The binder covered a mixed surface on a putative gamma-glutamylcyclotransferase from Deinococcus, where loops rich in charged residues ran alongside an exposed tyrosine and the hydrophobic side chains of short helices. The structures and binding effects described here were all computed rather than measured, and they may be mistaken.

Target sequence: MGDMRAIVLRSGREFCVSALCRPERRAGGLECGSMVPLLPVFVYGTLLPGERNAHIAAQGGEFTVRPATLRGFRLFDLRPESYPGIVPGAADDLIHGALLTYGPADWEQALALLDELEGVDEMPPVYTREQVRLTLEGGETLTAWVYVYALADRLRQTGAVLVPEGDWRGVADR

Starting binder, an 82-residue minibinder: GFSRRERDFIQLNIRRAQRLYERYRGNPRARRLFARLIALLEEFLEVGTELPVLRAIWQTLRQLREIYPDDQEVLDLKVPIG

In silico complex, binder last:
Amino acid sequence: MGDMRAIVLRSGREFCVSALCRPERRAGGLECGSMVPLLPVFVYGTLLPGERNAHIAAQGGEFTVRPATLRGFRLFDLRPESYPGIVPGAADDLIHGALLTYGPADWEQALALLDELEGVDEMPPVYTREQVRLTLEGGETLTAWVYVYALADRLRQTGAVLVPEGDWRGVADR
Amino acid sequence: GFSRRERDFIQLNIRRAQRLYERYRGNPRARRLFARLIALLEEFLEVGTELPVLRAIWQTLRQLREIYPDDQEVLDLKVPIG
């Protein structure tokens, strides 16, 4: 996809007309016209079980949890904001997290809540929702959704601190 | 509840909003919006990440950014999110 998806670099610190970089999203997800596939959501930060926003994930419905890693991304701790973001990195970089899998009856509601929390529809977007492939323990591969940090200018500023272990849960003062 | 880092960041943004309130209080719409933002940030600090409060904060910030698109201090107002 050449449009604005790799766009973390293009979204700049200001307003992005990113809604026009994709087929026009209808205003608000309430129209229920979404064809967003039901896939697991790879979470790596405040949505992880036991983390600050886990209750938001739970408001979307019931889900199963599987530990997982995502290859090819780097994790930043955004200070002073106190939440993480990932962006593309070297091929052997790893992010540790979990897959949340919602049931079909809950998926539309869960997706809407997660997109809202992650600021997908903000101008400029705070995160974009992207599909990634993961390989799990045992060799199984699957496709998952992930929220990739979109405010590239913020990453150039002080306080964007690389987490070399790729694991939000290891950040002591989070 | 919020961690110490999160509380400090919210309090920083309350102080930023208070300065901007004073700067722009001669504009009645801006005065009302900054006062609303301050009250919402105080509520957010007390109750934590609750979507209705977050939505109200985001709506208020969007309106302020429309009024002052060139004021970097307005553009820098944020809350902890996901």

In the starting model, the binder's first helix lay against the target's Arg52 and the stretch from Asp77 to Ser82. Its third helix and the preceding loop met the target's Asn53, His55, Ile56, Glu116 and Glu122, while its C-terminal tail reached Thr46, Glu81 and Tyr83. A script chose the mutations, and each variant was compared with the baseline, meaning the best design up to that point.

G82Y probably did not alter affinity for the target, according to the model. The binder's terminal glycine had made a backbone hydrogen bond to the target's Thr46. Tyrosine kept it and also packed against Tyr83, Leu117, Glu118, Val126 and Tyr127. The tail evidently had room for a ring, but the added contact brought no predicted benefit, and Gly82 stayed.

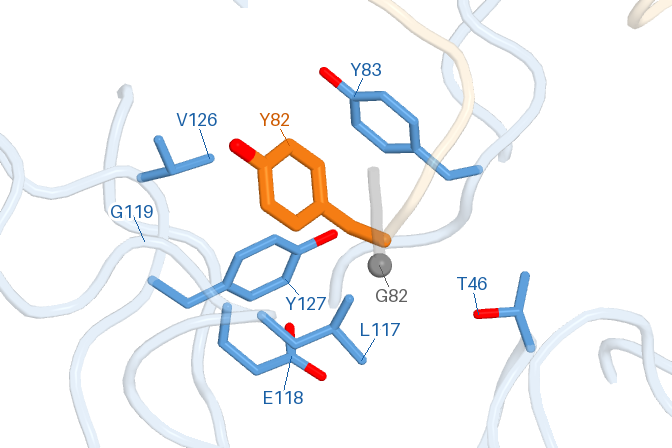
G82Y is shown near the target's Thr46, Tyr83, Leu117 and Tyr127, with the old side chain in gray, the new one in orange and target residues in blue. Only one of the repeated predictions is pictured each time, with dashes for its possible hydrogen bonds; only those that persist from model to model count as bonds in the text.

The T49P variant's predicted affinity was about the same as the baseline's. In the loop before the binder's third helix, Thr49 had hydrogen-bonded to the target's Asn53 and packed on Asn53 and Ile56. Proline leaned on Arg52 and His55 instead, keeping the backbone hydrogen bond to His55. The hydroxyl thus seemed dispensable, though Thr49 was retained.

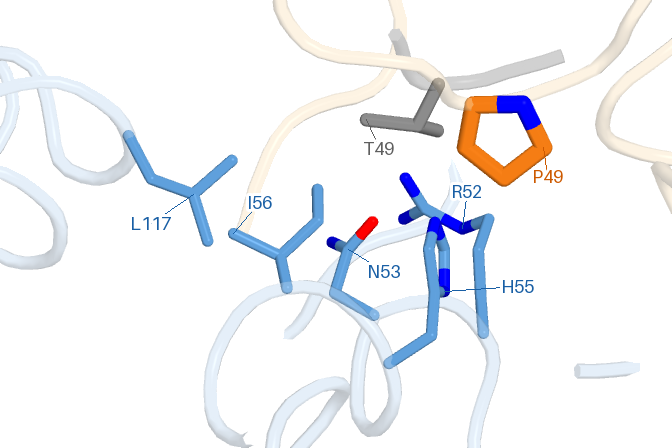
T49P is shown with the target's Arg52, Asn53, His55 and Ile56.

The model said I81Y left the interface about as strong as before. Ile81, in the binder's tail, had rested on the target's Tyr83. Tyrosine extended that contact to Glu118, Gly119 and Val126, but again covering more surface did not help the prediction, and the mutation was not kept.

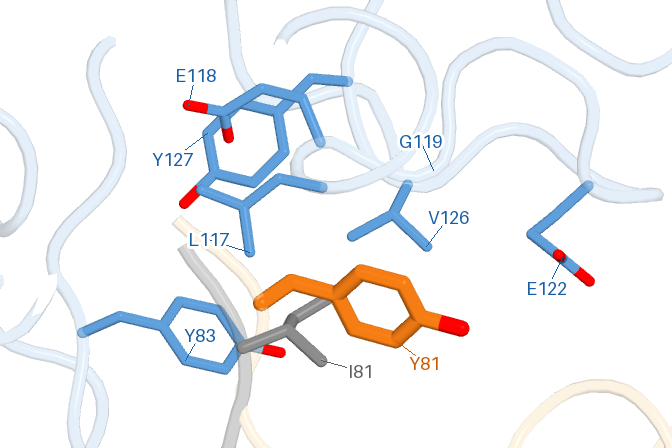
I81Y is shown with the target's Tyr83, Glu118, Gly119 and Val126.

For L75I, the predicted consequence for complex formation was essentially nil. Neither leucine nor isoleucine at this spot in the binder's fourth helix made steady contact with the target, so exchanging the isomers had little to act on. The baseline was unchanged.

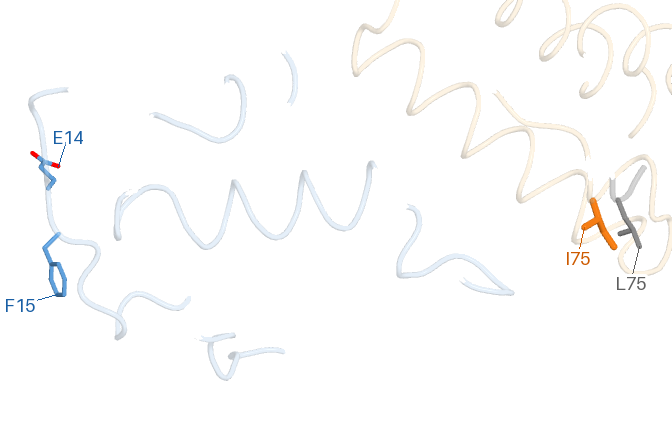
L75I is shown with the target's Glu14 and Phe15.

With I81V, binding was predicted to go up. Valine packed on the target's Tyr83 as isoleucine had, and the new contacts appeared in the binder's third helix, where Leu51 and Leu54 reached the target's Leu117 and Trp58 reached Gly119. The shorter side chain may have let that helix settle closer. This variant became the baseline.

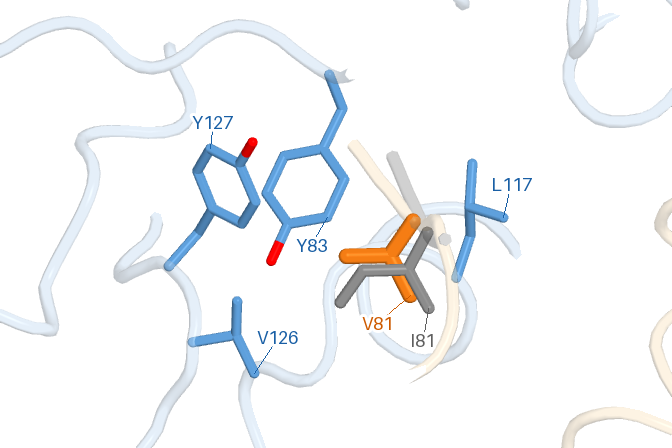
I81V is shown with the target's Tyr83, Leu117, Val126 and Tyr127.

K78Q probably boosted affinity, going by the model. Lys78, near the binder's C-terminus, had formed a salt bridge with the target's Glu81 but also sat close to the positive Arg154. Neutral glutamine gave up both and hydrogen-bonded to Tyr83, while the binder's Arg5 gained a bond to the backbone of the target's Asp173. Relief of repulsion plausibly outweighed the lost bridge. K78Q was carried forward alongside I81V.

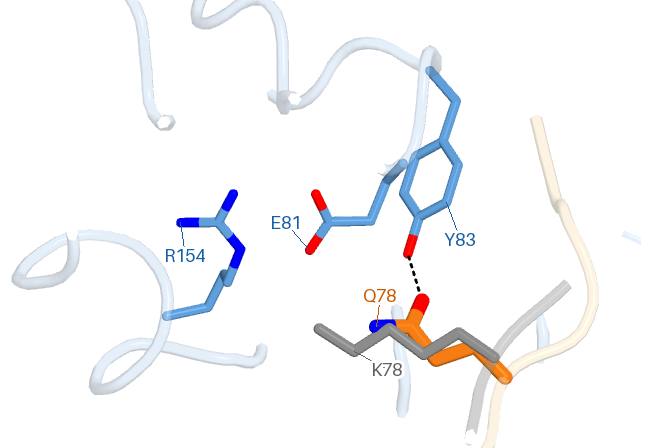
K78Q is shown with the target's Glu81, Tyr83 and Arg154.

The F9H variant's computed affinity came out lower than the baseline's. Both rings, projecting from the binder's first helix, packed on the target's Pro80 and Glu81, but histidine is smaller and more polar, which may suit a proline surface less well. The binder's Arg5 also shifted from the target's Asp173 toward the backbone of Leu78 and Glu81. Phe9 stayed.

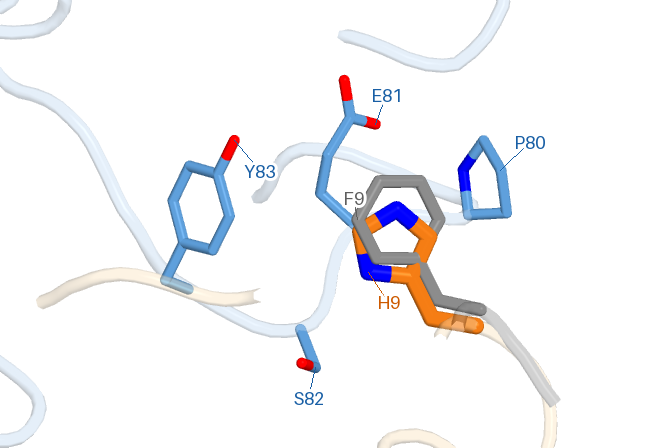
F9H is shown with the target's Pro80, Glu81, Ser82 and Tyr83.

In the model, W58Y left the strength of the interface intact. Trp58, on the binder's third helix, had hydrogen-bonded to the backbone of the target's Glu116 and packed on Gly119 and Glu122. Tyrosine preserved the packing and bonded to the Leu117 backbone instead. One aromatic donor apparently stood in for another, and the baseline held.

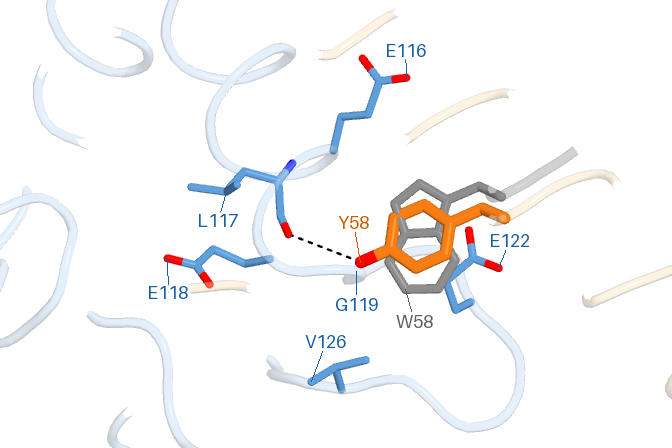
W58Y is shown with the target's Glu116, Leu117, Gly119 and Glu122.

R55S made no real difference to predicted complex formation. Arg55, also on the binder's third helix, had packed on the target's Glu116 and formed a salt bridge with it. Serine offered a hydrogen bond, and the binder's Trp58 picked up packing on that glutamate, which may have compensated. The mutation was not adopted.

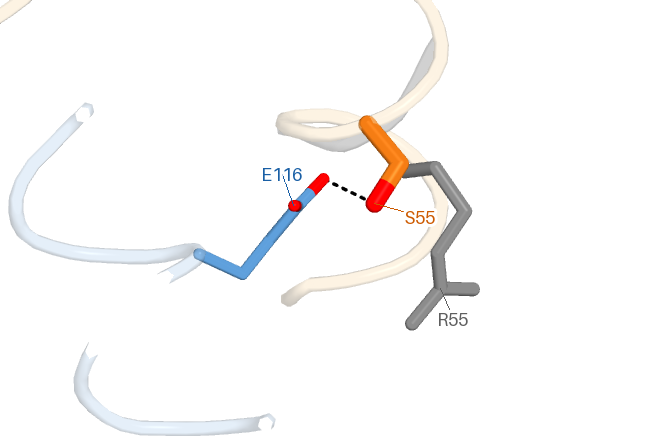
R55S is shown with the target's Glu116.

When R62N was applied, predicted binding went down. Farther along the same helix, the binder's salt bridge from Arg62 to the target's Glu122 became a neutral hydrogen bond. The binder's Trp58, Thr49 and Arg5 also lost hydrogen bonds to the target. Charge pairing seemed to help hold this baseline in place, so Arg62 stayed.

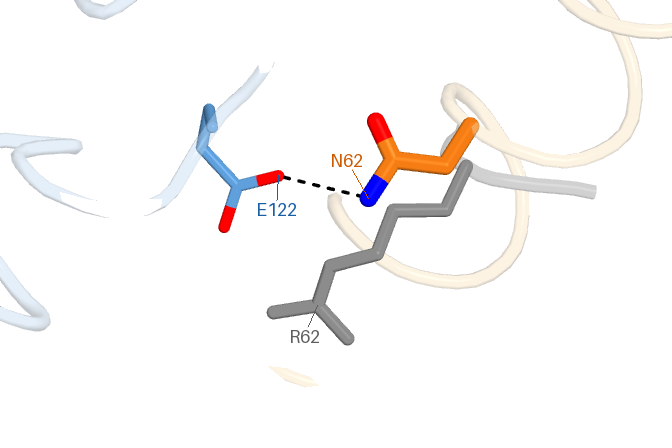
R62N is shown in the Trp58 binder, with the target's Glu122.

Per the model, F2Y probably had little effect on affinity. Either ring at the binder's N-terminus packed on the target's Arg52, as aromatics often do against arginine, and the added hydroxyl found no partner. The binder's Thr49 lost its contacts with the target's Asn53 at no evident cost. Phe2 was retained.

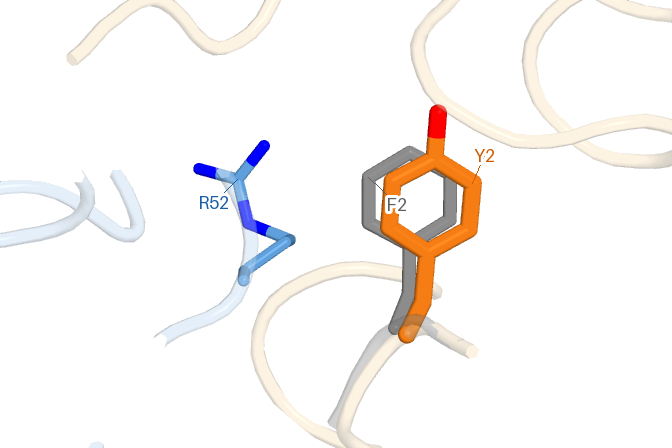
F2Y is shown with the target's Arg52.

The T49W variant's predicted affinity was far below the baseline's. Tryptophan kept the backbone bond to the target's His55 and packed on Arg52, Asn53 and Leu117, but lacked threonine's hydrogen bonds to Arg52 and Asn53. Elsewhere, the binder's Phe2 came off Arg52, and its Ser3 and Trp58 lost bonds to the target's backbone. Since proline had been tolerated, bulk was a likelier culprit than the missing hydroxyl. The variant was discarded.

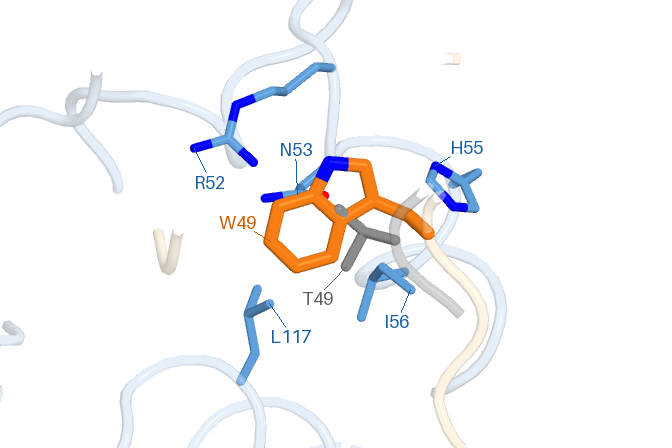
T49W is shown with the target's Arg52, Asn53, His55 and Leu117.

The model said W58Q neither strengthened nor weakened the interface appreciably. Glutamine still packed on the target's Glu122, but lost tryptophan's contact with Gly119 and its bond to the Glu116 backbone. A large ring did not appear necessary at this binder position, although Trp58 remained in the baseline.

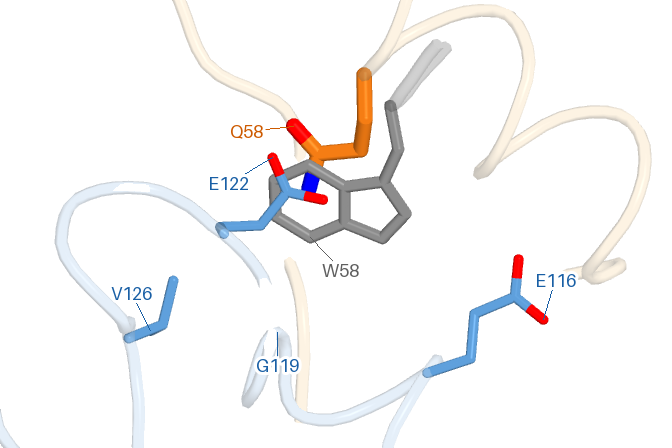
W58Q is shown with the target's Glu116, Gly119 and Glu122.

P80G meant a predicted loss for complex formation. Proline and glycine alike only grazed the target's Arg52 and Tyr83, so direct contacts did not explain it. Proline restricts the backbone whereas glycine frees it, and a floppier binder tail may have been costlier to hold against the target. The binder kept Pro80.

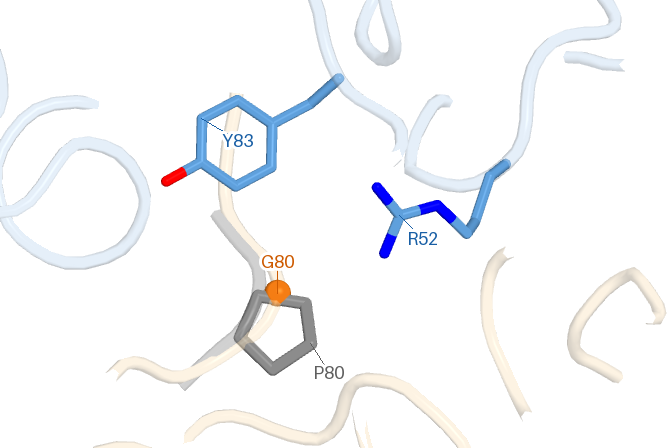
P80G is shown with the target's Arg52 and Tyr83.

With W58R, binding was expected to rise. Where tryptophan had bonded to the backbone of the target's Glu116, arginine bonded to the backbones of both Glu116 and Leu117 and still packed on Glu122. A positive donor plausibly suited this acidic helix end. The binder's Glu50 also gained a hydrogen bond to the target's Gln59, while its Gln78 lost the one to Tyr83. This became the new baseline.

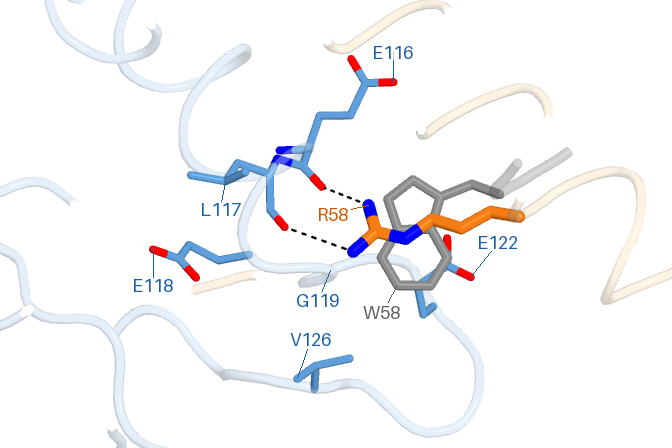
W58R is shown with the target's Glu116, Leu117 and Glu122.

R62N, tested on this baseline, probably did not change affinity in the model. The salt bridge to the target's Glu122 disappeared, and asparagine hardly reached that residue. The same mutation had carried a predicted cost beside Trp58, so the binder's Arg58 may now have supplied enough positive charge nearby. Arg62 was kept nonetheless.

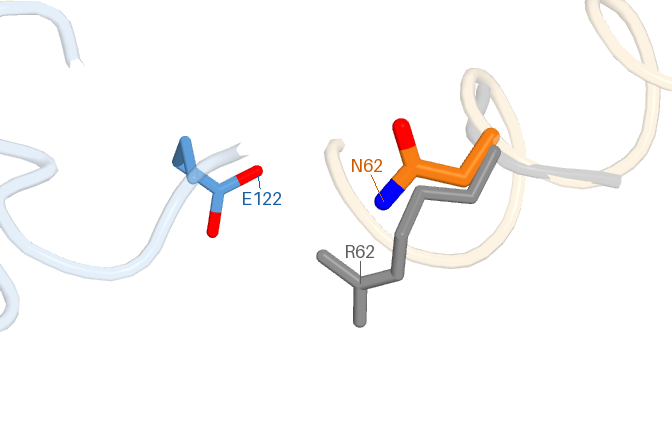
R62N is shown in the Arg58 binder, with the target's Glu122.

The R58M variant's modelled affinity fell short of the baseline's. Methionine retained the packing on the target's Glu122 but could not donate arginine's hydrogen bonds to the Glu116 and Leu117 backbones, and the binder's Glu50 let go of the target's Gln59. A nonpolar chain seemed a poorer match for this polar patch, and Arg58 stayed.

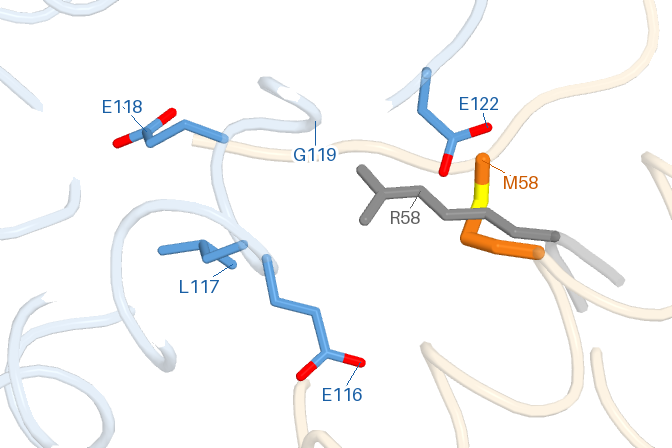
R58M is shown with the target's Glu116, Leu117 and Glu122.

According to the model, R58N left the interface about equally strong. Asparagine lost the same backbone bonds as methionine and likewise packed on the target's Glu122, so those bonds alone could not explain arginine's advantage. The binder's Arg55 regained packing on the target's Glu116 and its Gln78 bonded to Tyr83 again, perhaps making up the difference. The baseline kept Arg58.

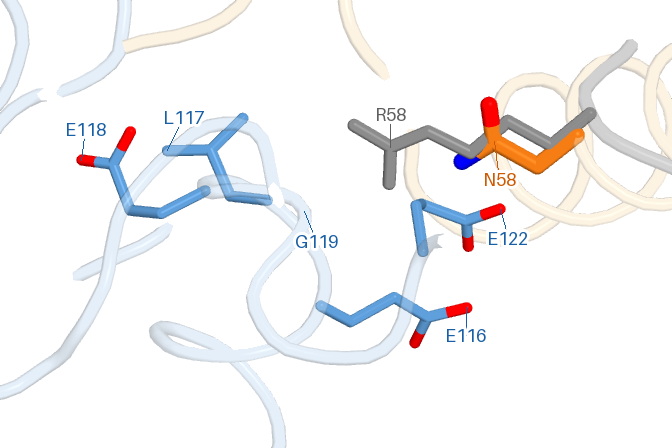
R58N is shown with the target's Glu116, Leu117 and Glu122.

The best design overall carried I81V, K78Q and W58R. It was predicted to bind far better than the starting binder, with a confidently modelled interface.

Final sequence: GFSRRERDFIQLNIRRAQRLYERYRGNPRARRLFARLIALLEEFLEVGTELPVLRAIRQTLRQLREIYPDDQEVLDLQVPVG

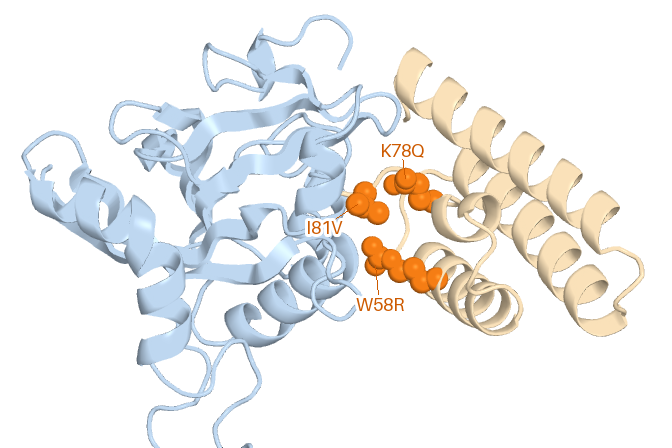
The final complex is shown with the target in pale blue, the binder in pale orange and the side chains that differ from the start as orange spheres.

Taken together, the predictions favored a binder that gripped the target in three places. At the N-terminal end, an aromatic at binder position 2 lay on the target's Arg52, and phenylalanine did better than histidine at position 9, over Pro80. The binder's Arg5 paired with the target's Asp77 and Asp173, and its Glu6 with Arg52, though neither binder residue was varied.

Around the third helix, the binder's Leu51 and Leu54, also unvaried, covered the hydrophobic patch around the target's Leu117. Position 49 favored a compact residue such as threonine or proline, with a backbone bond to the target's His55. Facing the target's Glu116 and Glu122, the predictions favored arginine at position 58, with asparagine about as good, and tolerated serine at 55. Arginine at 62 mattered beside Trp58 but was replaceable beside Arg58.

In the tail, the predictions favored neutral glutamine at 78, proline at 80 and a small hydrophobic valine at 81 against the target's Tyr83, while tyrosine at 81 or 82 added contact without benefit. They argued against bulk at 49, methionine at 58, a flexible glycine at 80 and a positive charge at 78, close to the target's Arg154.